The target is the UPF0297 protein GX291_04550 from Bacillota, or possibly one domain of it: MSENLNNTMKYDGFQEQELSMSEVIRIVYRALKERGYEPENQIVGYILSGDPTYITSHNDARKLVRQVERDDLLAAILKSYIENEKIAE

The starting design is a 90-residue minibinder: MSEEEREDREKTLELLKKLERMERVETDLSRLRVLAYKAFARVQMVDNELAAEALREIKKARTVEELKEVIKKYLSEAMEELERAIRAAQ

The site centres on a target helix that offers polar N41 and Q42, followed by a largely nonpolar patch at V44, G45 and L48. A loop carrying G36, Y37 and E38 leads into this helix, and D51, T53, Y54, S57 and R62 follow it. The binder lays helix 2 across the site, using its own Y37, K38, A41, R42, Q44 and M45. Binder helix 1 adds the charged residues E4, D8 and K11, and helix 3 adds L55. Note that each chain has a Y37.

Changes always refer to the binder, and each round alters the parent sequence, meaning the best design so far. All structures and outcomes here are model predictions, untested by experiment.

Round 1 makes the change K11L in helix 1, which is predicted to weaken binding. The lysine forms a salt bridge with target D51. Leucine has no charge to offer that carboxylate, a likely reason for the loss, although the variant cannot be placed reliably on the target.

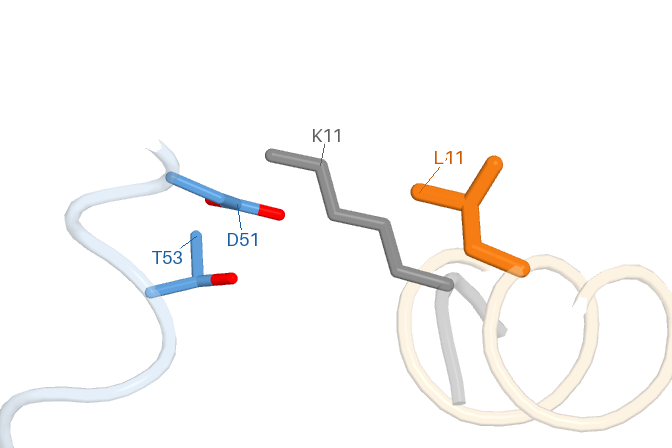
K11L beside target D51 and T53, with the old side chain in gray, the new one in orange and target residues in blue. In every panel, a dashed line is a polar contact in that particular model; the discussion ignores those that don't recur across predictions.

Round 2 tries E4K/K11N, and predicted binding weakens greatly. Binder E4 hydrogen-bonds to target S57, and lysine reverses its charge, while asparagine at 11 is short and neutral and cannot form the salt bridge to target D51. The variant's position is uncertain, and either change could contribute.

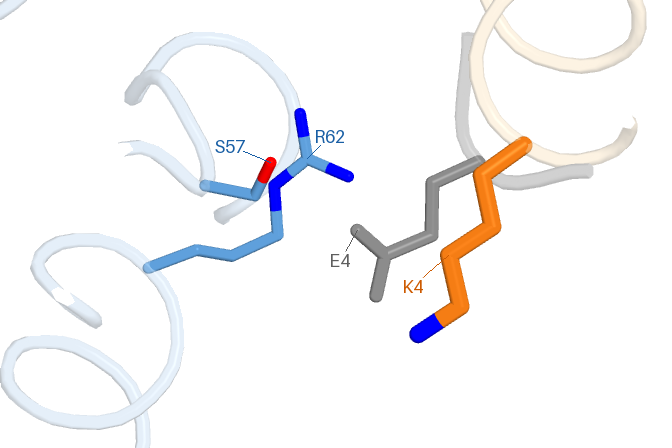
E4K near target S57 and R62, with the variant laid onto the earlier design's pose.

Round 3 introduces Q44E in helix 2 and is predicted to strengthen binding. The glutamine rests against target E38 and hydrogen-bonds to target N41 and Q42. Glutamate keeps those bonds, adds one to the backbone of target E38 and lies against target Y37 and N41, though binder A41 loses contact with target Y54. A charged acceptor probably suits this cluster of amide donors better than a neutral one. Q44E enters the parent sequence.

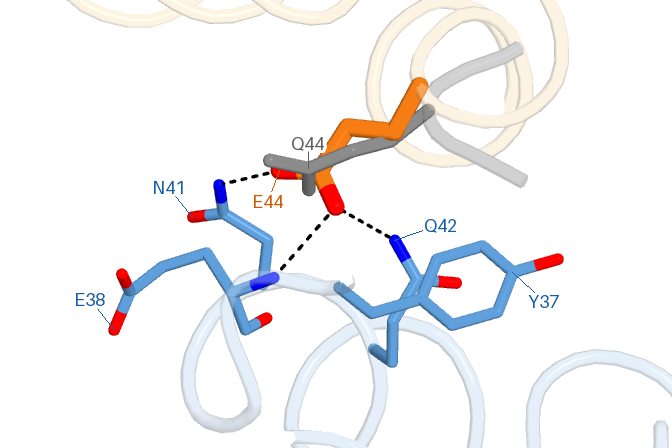
Q44E among target Y37, E38, N41 and Q42.

In round 4, Y37A is predicted to weaken binding sharply. The binder's tyrosine covers target V44 and L48 from helix 2. Alanine's methyl group presumably leaves that hydrophobic patch exposed, and no dependable arrangement of the complex emerges.

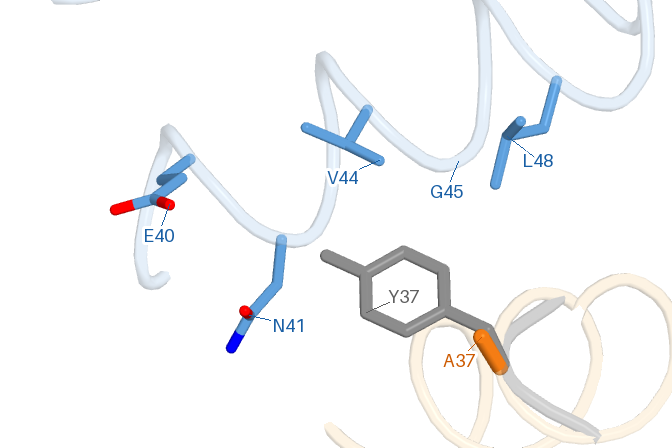
Y37A superimposed on the earlier pose, near target N41, V44, G45 and L48.

Round 5 combines Y37E/A41D, with much weaker binding predicted. Besides removing the ring from target V44 and L48, it puts a carboxylate where binder A41 sits against target N41 and makes a backbone hydrogen bond with target Q42. Burying charge at either spot is likely to be costly, but the new contacts are unknown.

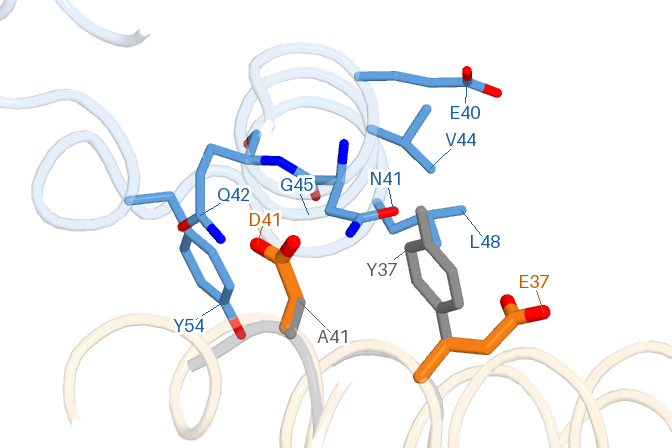
Y37E/A41D on the earlier pose, with target N41, Q42, V44, L48 and Y54.

Round 6 places N48K in helix 3, a change predicted to strengthen binding. The asparagine only grazes target G36, whereas the longer lysine brushes target G36, Y37 and E38. Such light contacts explain little, though a positive charge near the target's acidic E38 may help. N48K is carried forward.

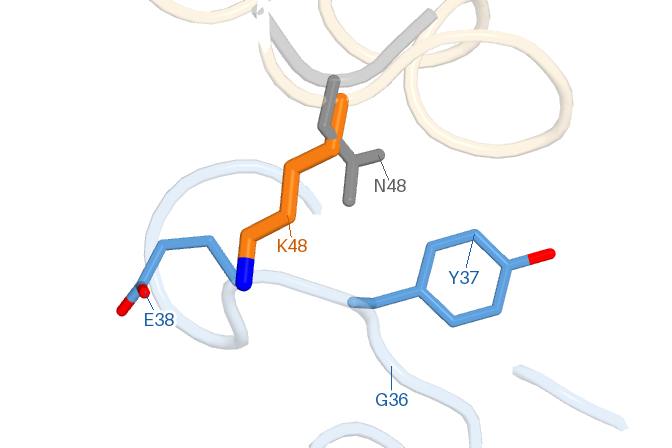
N48K alongside target G36, Y37 and E38.

With Y37N/E44L in round 7, modelled binding weakens greatly. Asparagine is a small, polar substitute for the ring over target V44 and L48. The leucine side chain cannot reproduce the hydrogen bonds from binder E44 to target E38, N41 and Q42. Both losses are plausible causes, with no trustworthy structure to confirm them.

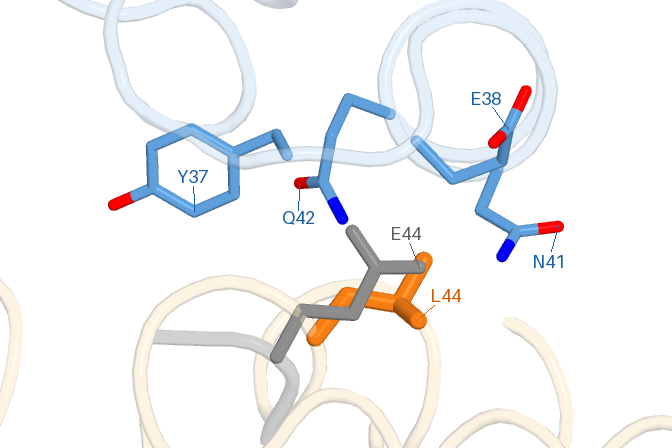
E44L overlaid on the earlier pose, with target Y37, E38, N41 and Q42.

Round 8 tests L55K in helix 3, and it is predicted to weaken binding substantially. The leucine leans on target N41. Lysine keeps that contact and adds a hydrogen bond to it, while binder E4 gains one to the backbone of target S57. The contacts therefore do not explain the result. Partly removing the lysine's charge from water may cost more than the new bonds return.

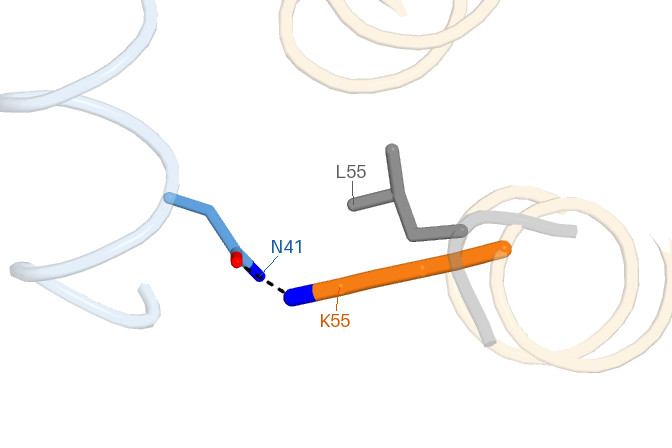
L55K next to target N41.

Round 9 brings A41Y/E44K, and predicted binding is far weaker. Tyrosine may crowd the place where alanine meets target N41 and Q42, and lysine puts a hydrogen-bond donor where glutamate serves as an acceptor. These remain chemical inferences, since the variant has no well-defined bound position.

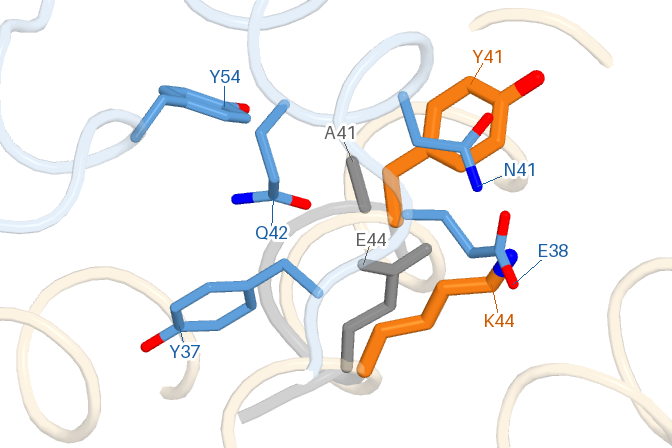
A41Y/E44K with target Y37, E38, N41, Q42 and Y54.

In round 10, A41P/M45L is predicted to weaken binding severely. Proline lacks a backbone NH and may distort helix 2 just where it bonds to target Q42. Branched leucine may also fit target Y37 less well than the flexible methionine does. The modelled complex is too uncertain to distinguish these possibilities.

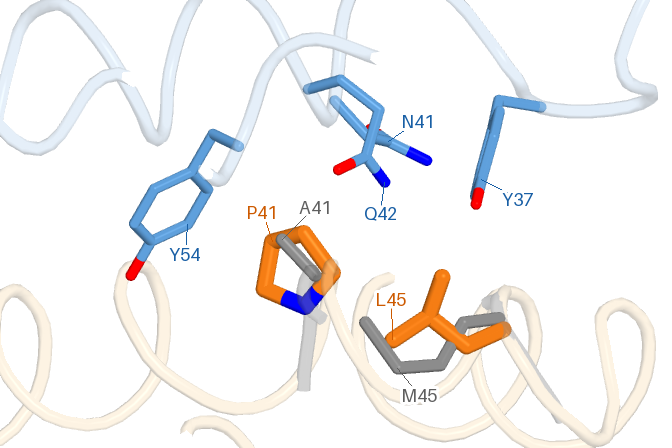
A41P/M45L near target Y37, N41, Q42 and Y54.

Round 11 pairs K38M/E44S, which weakens predicted binding. Methionine preserves the lysine's packing against target L48 and S49 and its backbone hydrogen bond with target Y54. Serine still touches target Y37 but loses the glutamate's hydrogen bonds to target E38, N41 and Q42. That loss looks the likelier cause, and gains elsewhere, including a bond from binder Y37 to target N41, do not make up the difference.

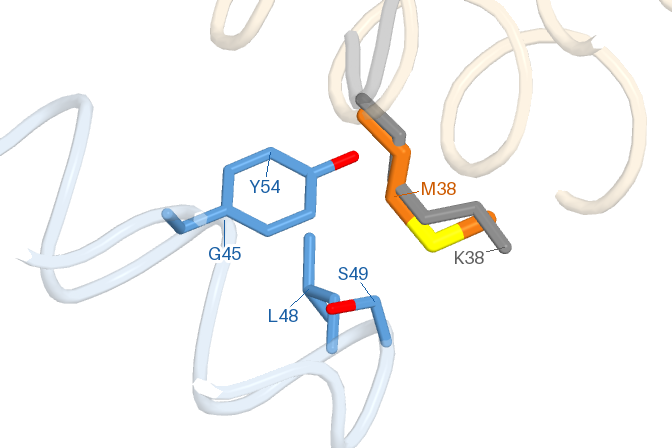
K38M with target G45, L48, S49 and Y54.

For E44N/L55Y in round 12, the prediction is much weaker binding. Asparagine is shorter than glutamate and may fail to span target E38, N41 and Q42, while tyrosine needs more room than leucine beside target N41. No reliable placement shows which matters more.

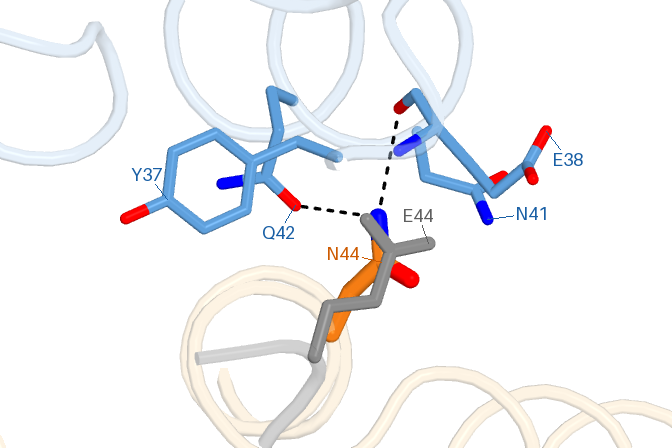
E44N facing target Y37, E38, N41 and Q42.

Round 13 makes K38M/D47N and is predicted to strengthen binding. Methionine again keeps the contacts with target L48, S49 and Y54, and binder position 47, in a loop, has no consistent target contact before or after. The contacts thus leave the gain unexplained. An uncharged chain may suit target L48 better than lysine, but neither change is tested alone. Both join the parent sequence.

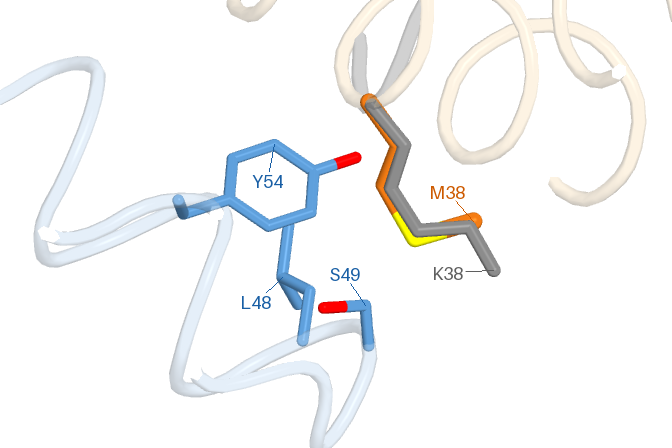
K38M beside target L48, S49 and Y54.

In round 14, R21E/A52I strengthens predicted binding. Alanine 52 in helix 3 has no lasting contact with the target, whereas the larger isoleucine reaches target E38, plausibly extending the packed edge of the interface. Position 21 in helix 1 makes no regular contact with either side chain, though its charge reversal could act indirectly. The pair is carried forward.

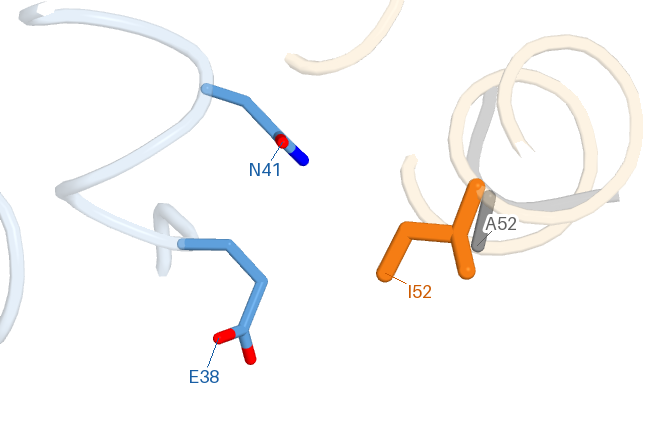
A52I near target E38 and N41.

Round 15 tries M38L/E44Q, and binding is predicted to weaken. Leucine lies against target G45, S49 and Y54 but gives up target L48. Glutamine keeps the hydrogen bonds to target Q42 and the E38 backbone but loses the one to target N41. Binder A41 also loses its backbone bond with target Q42, while binder Y37 gains bonds to target N41. Even conservative changes can rearrange their neighbours, and either could be responsible here.

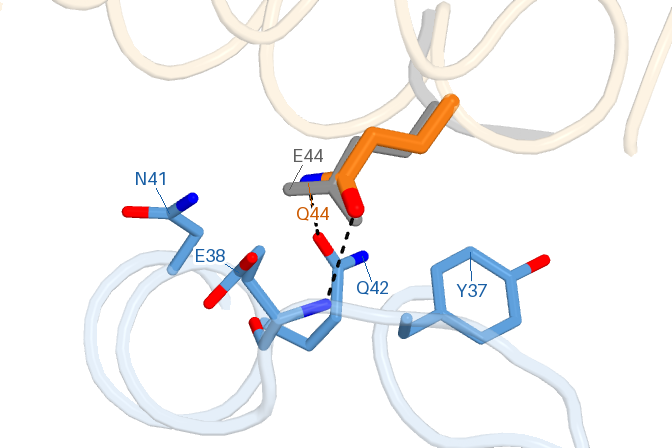
E44Q with target Y37, E38, N41 and Q42.

Round 16 introduces A41V/R42K, predicted to weaken binding greatly. Lysine retains the arginine's salt bridge with target D51, hydrogen bond to target T53 and packing against target Y54, and valine adds packing with target Q42 and Y54. Farther away, however, binder K11, I52 and L55 lose their contacts with target D51, E38 and N41, respectively. The altered centre may shift the binder enough to loosen both flanking helices.

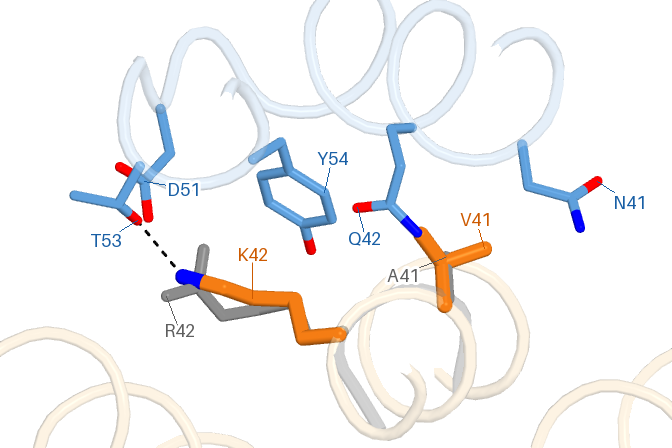
A41V/R42K among target N41, Q42, D51, T53 and Y54.

With Y37M/I52R in round 17, binding is expected to weaken sharply. Methionine only skims target V44, where the ring covers both V44 and L48. Arginine trades packing against target E38 for a hydrogen bond to the backbone of target G36, a bond that binder K48 loses. Binder E44 also loses its bond to target N41, and binder M45 leaves target Y37. Poorer packing is a plausible cause.

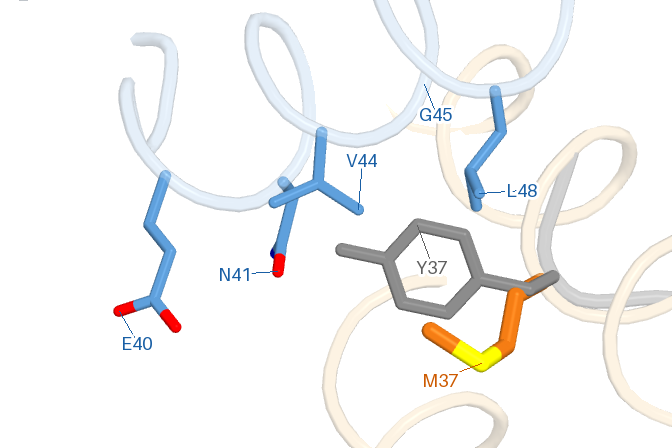
Y37M near target N41, V44, G45 and L48.

Round 18 combines D8F/Y37L, and predicted binding becomes far weaker. Phenylalanine in helix 1 touches target T53 but forfeits the aspartate's salt bridge with target R62. Leucine reaches target L48 but not V44. Among other shifts, binder E4 and E44 lose hydrogen bonds to target S57 and N41, respectively. The new nonpolar contacts apparently cannot repay these losses.

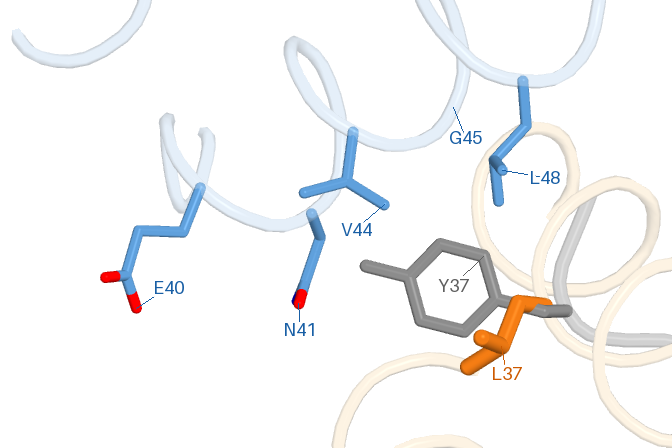
Y37L beside target N41, V44, G45 and L48.

Round 19 tests Y37L/R42Y, which is predicted to weaken binding greatly. The ring over target V44 and L48 is removed together with the arginine that engages target D51, T53 and Y54. Tyrosine at 42 cannot supply a salt bridge, so both changes may hurt, although the variant's contacts cannot be assigned with confidence.

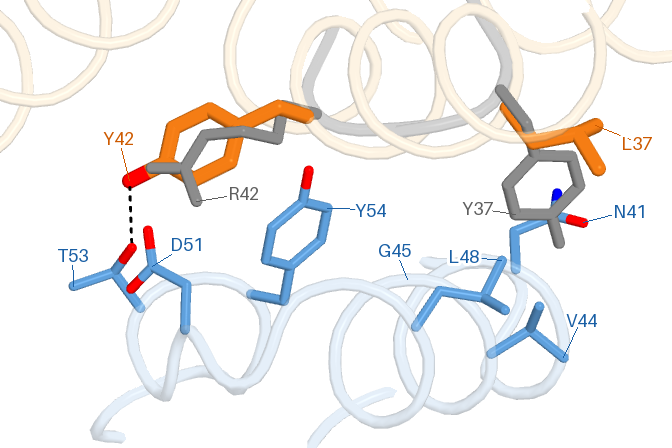
Y37L/R42Y with target V44, L48, D51, T53 and Y54.

The best design overall comes from round 14 and carries R21E/K38M/Q44E/D47N/N48K/A52I. It is predicted to bind much more strongly than the starting design, and its interface is modelled with confidence.

Its sequence is: MSEEEREDREKTLELLKKLEEMERVETDLSRLRVLAYMAFARVEMVNKELAIEALREIKKARTVEELKEVIKKYLSEAMEELERAIRAAQ

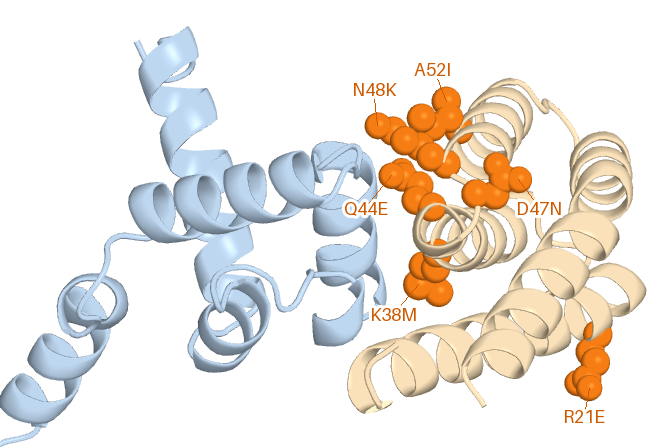
The whole final complex, with the target in pale blue, the binder in pale orange and side chains that differ from the start as orange spheres.

The predictions favor a binder whose helix 2 carries the centre of the interface. They favor tyrosine at binder position 37, covering target V44 and L48. Every variant lacking it fares far worse, although only alanine is tried alone. Methionine fits at 38, against target L48 and S49. Position 41 appears to need a small residue such as alanine, and arginine at 42 serves target D51, T53 and Y54, though the evidence for these positions comes from paired changes. Glutamate is preferred at 44, where it bonds to target N41, Q42 and the E38 backbone, with binder M45 beside it on target Y37.

On the flanks, the predictions favor complementary charges on helix 1, with binder E4 and D8 facing target R62 and binder K11 facing target D51. On helix 3, the best design sets K48 and I52 against the target loop around E38 and keeps nonpolar L55 on target N41. The changes to avoid are removing the ring at binder position 37, adding bulk, charge or proline at 41, replacing the carboxylate at 44, putting lysine at 55 and breaking the salt bridges. An added hydrogen bond or packing contact is not enough reason to keep a change, since several variants gain one and are still predicted to bind more weakly.